The target was a response regulator from Flavobacterium, possibly a single domain of it.

Target sequence: MAVILEKTKILVYDKSGVFLRYFTKGISDCDFIAFSGTEGADFSLYDYNLILFVADNEINLNEFFKLLNSRVQILFASSLKNNPEDIEELKSWFDIKFININGTKKEVILQLRFHLNQYSKKRLNAQVYI

Starting minibinder: GSEYYSVEFLMSLSDEELEELLREIGFEEIERSLRKPKYVTEKRFFKYMKVMARVFRILARRAQ

Backbone model:
């Protein structure tokens, strides 16, 4: 029996838009949708499977906490140098996965692909009802 | 009120002191204080997240 998953819908906060364009070009089996923070009344975070939050310089705390409060899983993409203890603490309290953007764009896409594959495995396993 | 609590002040509190503050002013006031800076560096961002993790830990214990 084949199980067919709908395309993963990823809401992307990326102030510059550079990573959004690169991810959309590099990964064709997901829908990447830009989040600006100014969406209208018919916008719902429940329509999305994942949030990709790109923090390549500074972080807008208000927008980040808005997305965190949605309880949709966050992929946090930033330069995470020399903070392994802090990263592990955040993982224990928040459902956040981390992507290091200090490498090449190809390396960043490979990290994203890894997390998407893990997410797809979880969705497939969750749809098997006993 | 419109009291502002810096992330440094909140980090300086013991868990017991933070729990007492949370009981006194509530979660919404603490979250509002933490969200007040518009943009922060990545290093400061982790400070804010550590305070939030401590607050959620306290709230989870009280919900039991």
């Amino acid at each position: 029996m084949a199980v067919i998953l709908e395309k993963t819908k990823i809401l992307v906060y990326d102030k510059s838009g550079v990573f959004l364009r690169y991810f959309t070009k590099g990964i064709s089996d997901c829908d990447f949708i830009a989040f600006s923070g100014t969406e209208g009344a018919d916008f719902s975070l429940y329509d999305y499977n994942l949030i990709l939050f790109v923090a390549d310089n500074e972080i807008n705390l208000n927008e980040f906490f808005k997305l965190l409060n949605s309880r949709v899983q966050i992929l946090f993409a930033s330069s995470l140098k020399n903070n392994p203890e802090d990263i592990e603490e955040l993982k224990s309290w928040f459902d956040i996965k981390f992507i290091n953007i200090n490498g090449t764009k190809k390396e960043v896409i490979l990290q994203l692909r890894f997390h998407l594959n893990q997410y797809s495995k979880k969705r497939l396993n969750a749809q098997v009802y006993i | 009120g419109s009291e502002y609590y810096s992330v440094e002040f909140l980090m300086s509190l013991s868990d017991e002191e933070l729990e007492e503050l949370l009981r006194e002013i509530g979660f919404e006031e603490i979250e509002r204080s933490l969200r007040k800076p518009k943009y922060v560096t990545e290093k400061r961002f982790f400070k804010y997240m550590k305070v939030m993790a401590r607050v959620f830990r306290i709230l989870a214990r009280r919900a039991q």

All structures and changes in binding described here were predicted by computer, not measured in experiments.

The first mutant, Tyr39Trp/Met49Ile, ranked worse than the starting binder, which remained the running best. Binder Tyr39 had lain against the target's Glu58 and Asn60, and Met49 among its hydrophobic Phe64, Phe65, Leu90 and Phe94. The mutant could not be placed reliably, and neither substitution could be blamed alone.

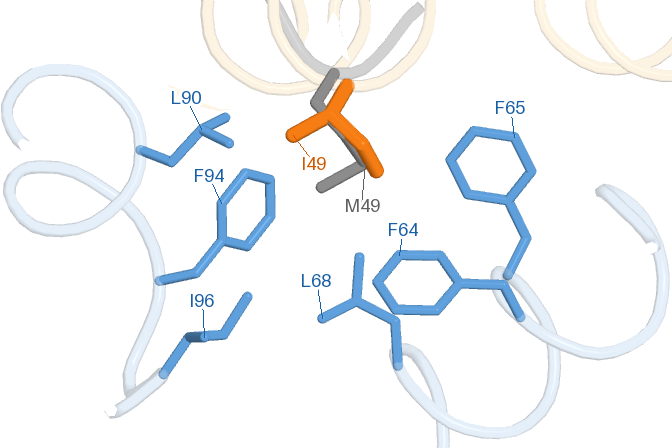
Met49Ile near target Phe64, Phe65, Leu90 and Phe94, with the old side chain gray, the new one orange and target residues blue. Each close-up shows one of several predicted models, with close polar atoms joined by dashes; the description keeps to bonds found in a majority of the models.

Lys38Gly/Glu42Phe ranked better and became the running best. Glu42, in the binder's fourth helix, had hydrogen-bonded to target Ser78 and Ser79; phenylalanine instead nestled among target Ala55, Asp56, Asn57, Ile59, Phe76, Ser78 and Leu80. Binder position 38 kept its backbone hydrogen bond to target Leu61. Filling a partly hydrophobic pocket probably helped, though the substitutions were not separated.

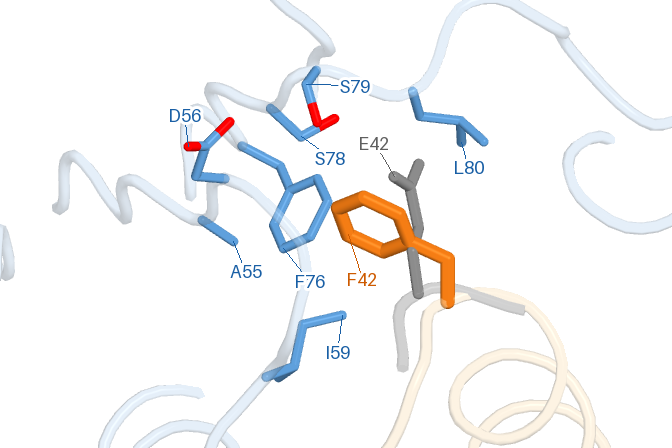
Glu42Phe among target Ala55, Ile59, Phe76, Ser78 and Leu80.

Phe46Tyr/Phe56Val ranked about the same and was not kept. Binder Tyr46 still met target Leu80, but traded Pro84, Ile87 and Leu90 for Asp86, a more polar neighbor. Binder Val56 retained target Phe94 and added Trp93.

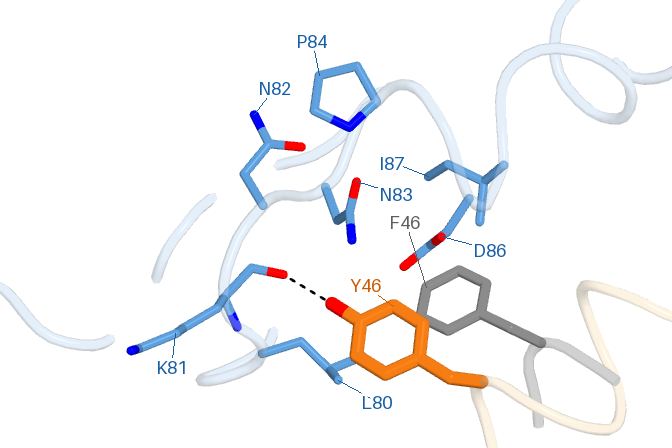
Phe46Tyr beside target Leu80, Pro84, Asp86 and Ile87.

With Gly38Phe/Tyr48Trp/Met49Phe/Ala53Trp, the design ranked far worse. Binder positions 48, 49 and 53 had already rested on the target's hydrophobic surface, including Leu61, Phe64 and Trp93 respectively. Every substitution added bulk, so crowding was plausible, but no dependable complex emerged to confirm it.

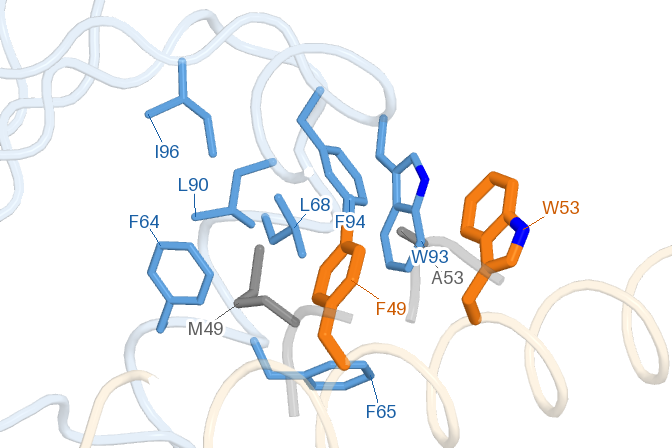
Met49Phe and Ala53Trp with target Phe64, Leu90, Trp93 and Phe94.

Lys50Arg left the ranking essentially unchanged and was set aside. The binder's lysine had formed a salt bridge with target Asp86, and the longer arginine reached Glu89 as well. The extra pairing may have been worth little because water competes for surface charges.

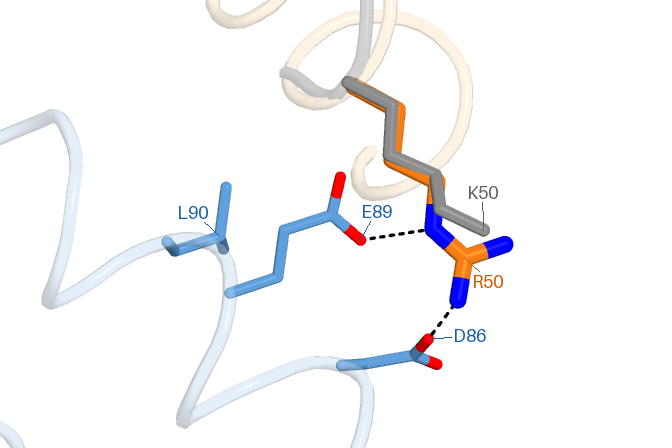
Lys50Arg next to target Asp86, Glu89 and Leu90.

The mutant Arg35Glu/Val40Thr ranked far worse. Arg35, in the binder's third helix, had stretched across target Leu61, Asn62 and Phe65 and hydrogen-bonded to Asn62, whereas glutamate only grazed Asn62. Binder Thr40 preserved valine's backbone bond to target Ile59 and its contact with Leu61. Losing arginine was the more visible damage, though a hydroxyl beside leucine may also have cost something.

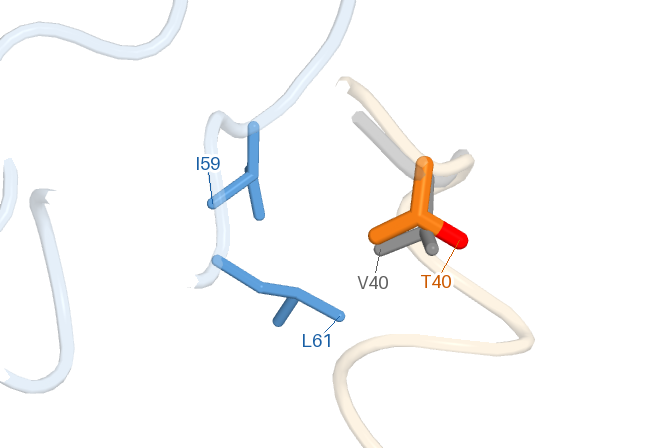
Val40Thr beside target Ile59 and Leu61.

Leu34Val/Phe42Met ranked level with the running best and did not replace it. Binder Val34 still touched target Phe65. Binder Met42 covered less of the pocket than phenylalanine, but held target Ile59 and Phe76 and made a backbone hydrogen bond with Asn57, suggesting that another large hydrophobic residue could serve there.

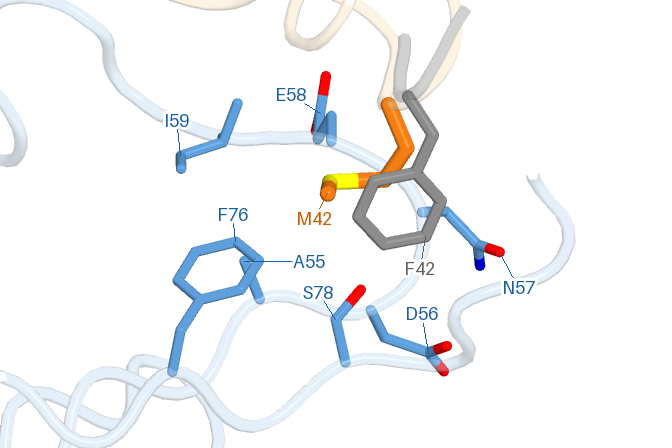
Phe42Met among target Asn57, Ile59, Phe76 and Ser78.

Gly38Leu/Phe42Asn/Met49Ala/Met52Ile ranked far worse. Binder Asn42 hydrogen-bonded to target Ala55, Asn57 and Ser79 but gave up Ile59 and Phe76. Binder Ala49 reached only target Leu90, losing Phe64, Leu68 and Phe94. Since binder positions 38 and 52 kept their contacts, the likeliest cause was lost hydrophobic burial, which the new hydrogen bonds apparently could not replace.

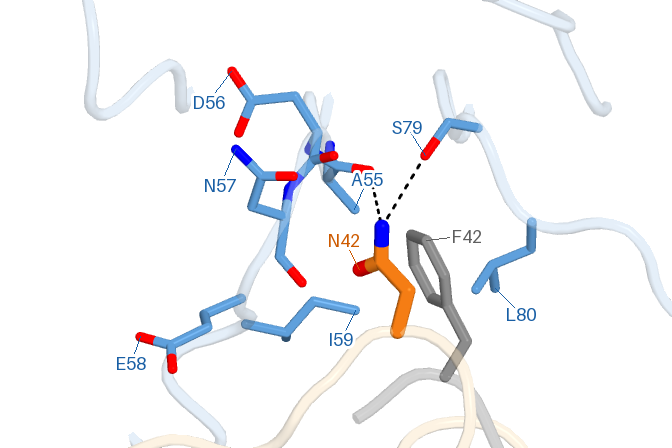
Phe42Asn with target Ala55, Asn57, Ser79 and Leu80.

Tyr39Asn/Thr41Gly/Lys50Arg/Phe56Arg ranked better, and all four substitutions were carried forward. Binder Arg56 stayed on target Phe94, adding contact with Leu68 and a hydrogen bond to Asn69. In the binder's loop, Asn39 remained against target Glu58 and Asn60 without tyrosine's hydrogen bond, while Gly41, like threonine, made only glancing contact. Binder Arg50 again paired with target Asp86 and Glu89; as that had made no difference alone, the gain probably required the other changes.

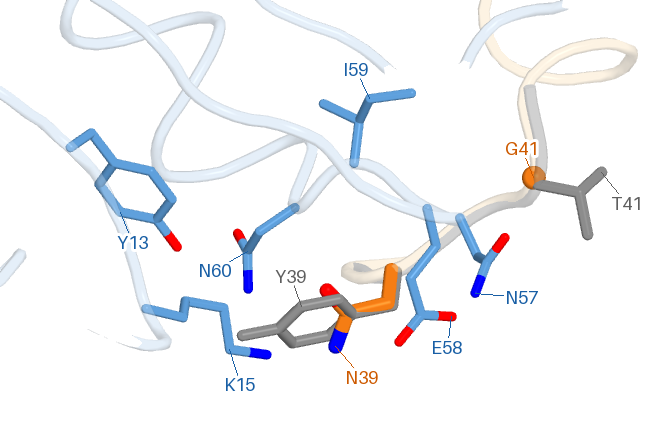
Tyr39Asn and Thr41Gly near target Asn57, Glu58 and Asn60.

Against this new running best, Asn39Glu/Met52Trp ranked worse. Binder Glu39 gained a salt bridge to target Lys15 and a hydrogen bond to Asn60, but sat near the negative Glu58. Binder Trp52 added target Asn69 to methionine's contacts with Phe65 and Phe94. Charge repulsion or the bulky ring may have outweighed these additions.

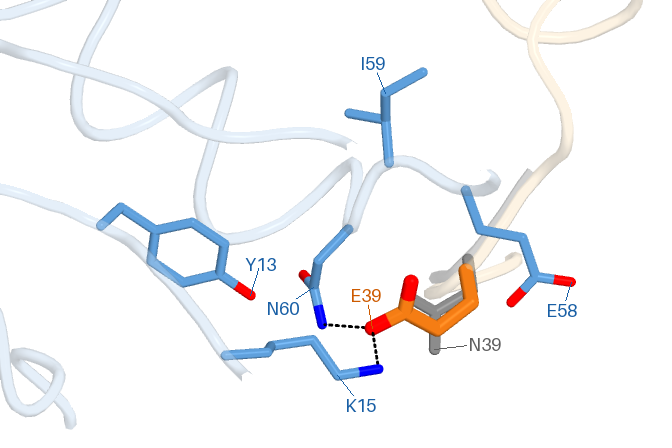
Asn39Glu alongside target Lys15, Glu58 and Asn60.

The pair Asn39Thr/Met49Phe ranked worse. Binder Thr39 exchanged target Asn60 for Ile59. Binder Phe49 reached target Leu68 and Ile96 but left Phe65, and binder Met52 lost target Phe94. A rigid ring may have fitted this patch less well than flexible methionine, although the loop substitution could also have been responsible.

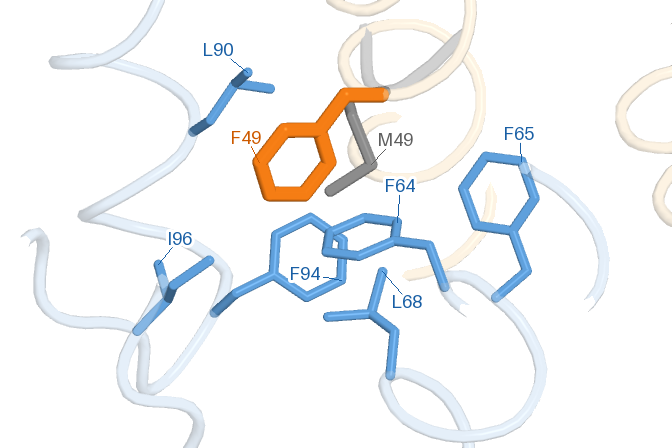
Met49Phe among target Phe64, Phe65, Leu68, Leu90, Phe94 and Ile96.

On its own, Phe45Ser ranked far worse. The ring had projected from the binder's fourth helix into a cluster formed by target Ile59, Leu61, Phe64 and Phe76. With small, polar serine, the prediction found no trustworthy arrangement of the proteins, suggesting that Phe45 was a central anchor.

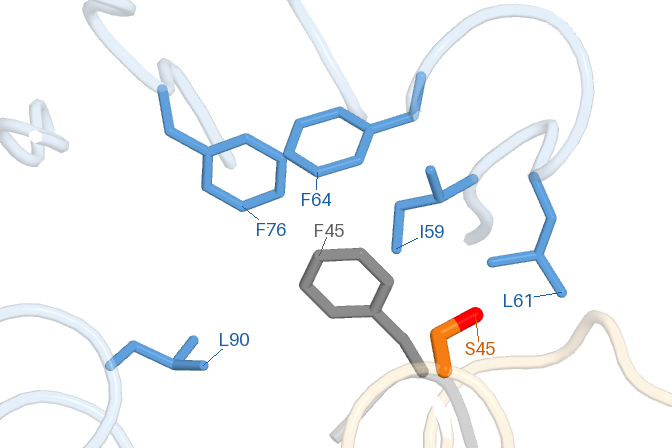
Phe45Ser, overlaid on the earlier design's pose, with target Ile59, Leu61, Phe64 and Phe76.

Ala53Gly made no real difference to the ranking, so alanine stayed. The binder's methyl group had rested on target Trp93 and Phe94, which glycine scarcely reached. That small contact appeared dispensable.

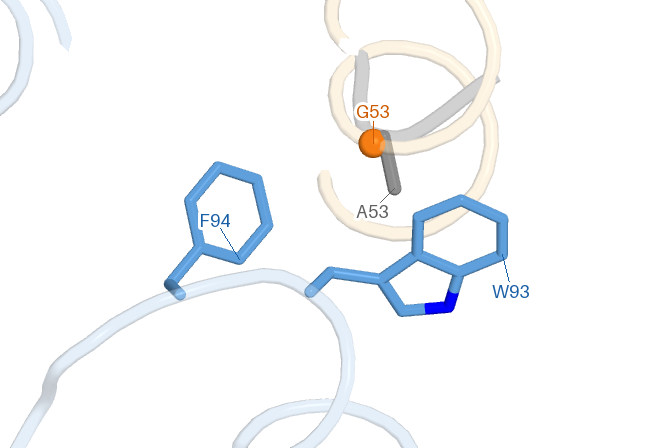
Ala53Gly opposite target Trp93 and Phe94.

Asn39Arg/Gly41Asn ranked much like the running best and was dropped. Binder Arg39 formed a salt bridge with target Glu58 and stayed against Asn60, while binder position 41 still only brushed target Asn57 and Glu58. Once again, an added charge pair brought no evident benefit.

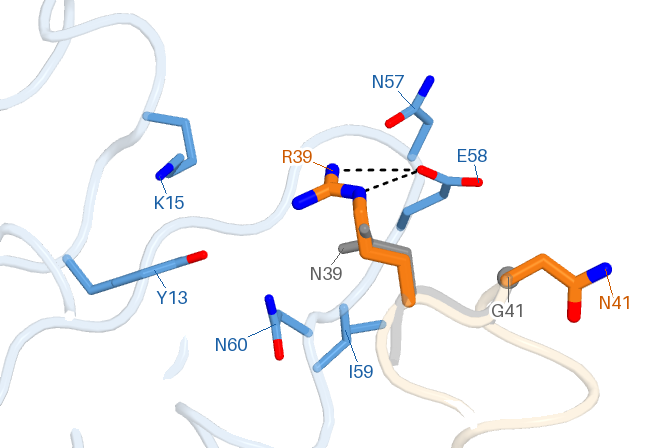
Asn39Arg and Gly41Asn near target Asn57, Glu58 and Asn60.

With Ala53Phe, the ranking held steady and the running best stood. The ring met target Trp93 and Phe94, as alanine had. Elsewhere, binder Met49 gained target Trp93, while binder Phe42 and Phe46 lost target Leu80, so gains and losses may have cancelled.

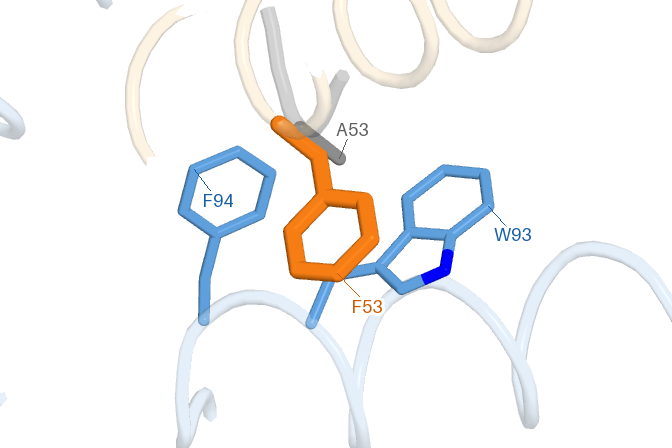
Ala53Phe beside target Trp93 and Phe94.

Leu34Ala/Arg35Tyr/Met49Phe/Arg50Gly ranked far worse. It altered binder Leu34, Arg35 and Met49, all of which had touched target Phe65, and removed the side chain that paired with target Asp86 and Glu89. Glycine might also have loosened the helix, but the modelled complex was too uncertain to distinguish these causes.

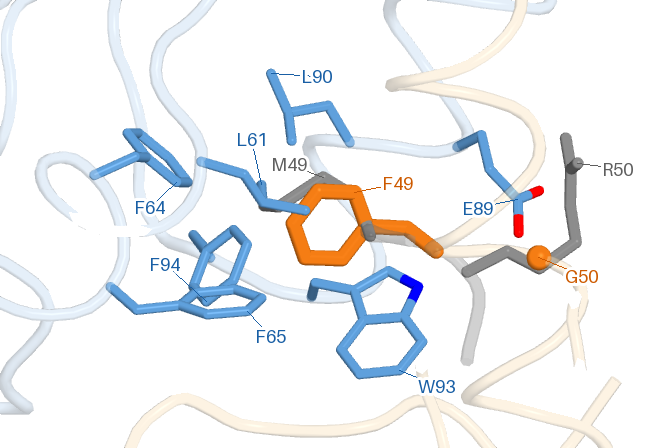
Met49Phe and Arg50Gly with target Phe64, Phe65, Glu89, Leu90 and Phe94.

The single substitution Tyr48Val ranked better and became the running best. The binder's tyrosine had contacted target Leu61, whereas valine touched both Leu61 and Phe65. Binder Glu31 also settled against target Phe65, although binder Pro37 and Met52 lost target Leu61 and Phe94 respectively. A compact, nonpolar side chain may have let the helices sit more snugly.

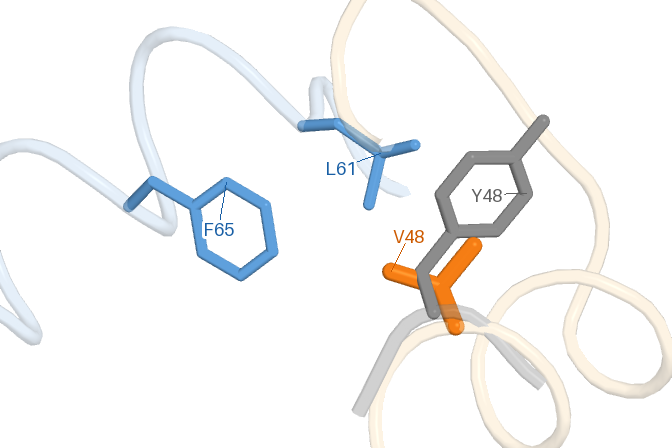
Tyr48Val next to target Leu61 and Phe65.

Ala53Ser ranked about the same and was not adopted. The binder's serine kept alanine's contacts with target Trp93 and Phe94 and hydrogen-bonded to Glu89. Binder Arg50 lost its salt bridge to that glutamate, so one polar interaction seemed simply to replace another.

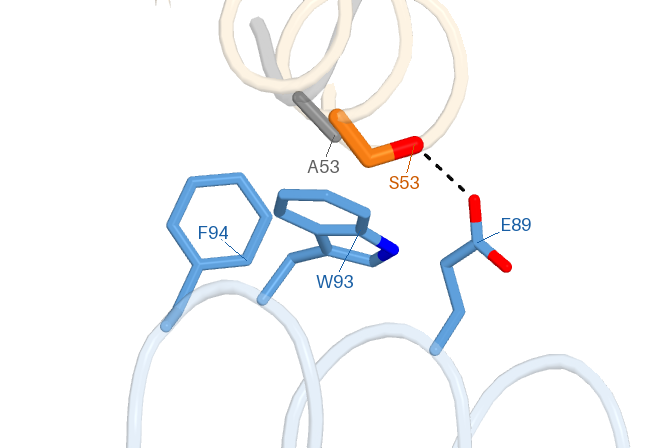
Ala53Ser with target Glu89, Trp93 and Phe94.

The overall best design carried Lys38Gly/Tyr39Asn/Thr41Gly/Glu42Phe/Tyr48Val/Lys50Arg/Phe56Arg. It ranked far better than the start, and its interface was predicted with confidence.

Final sequence: GSEYYSVEFLMSLSDEELEELLREIGFEEIERSLRKPGNVGFKRFFKVMRVMARVRRILARRAQ

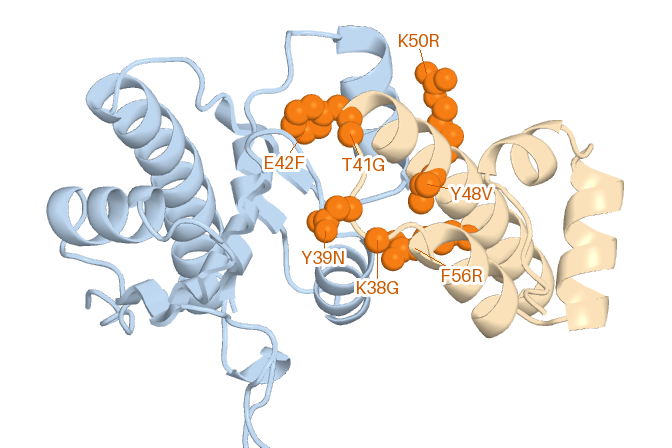
The final complex, with the target pale blue, the binder pale orange and side chains that differ from the start as orange spheres.

The predictions favored a binder with a closely fitted hydrophobic face on its fourth helix. That meant phenylalanine at 45 against target Ile59, Leu61, Phe64 and Phe76; phenylalanine or perhaps methionine at 42 in the neighboring pocket; and compact valine at 48 over target Leu61 and Phe65. Methionine seemed to suit binder position 49, since every mutant replacing it ranked worse, though none changed it alone.

Around that core, the favored designs kept backbone hydrogen bonds from binder positions 38 and 40 to target Leu61 and Ile59, binder Arg35 against target Asn62 and Phe65, and a positive residue at binder position 50 near target Asp86. Binder position 53 tolerated small and large residues alike, and extra peripheral salt bridges offered little. The predictions argued against small polar residues at the hydrophobic anchors and, less certainly, against acidic residues at binder positions 35 and 39 or several bulky additions at once.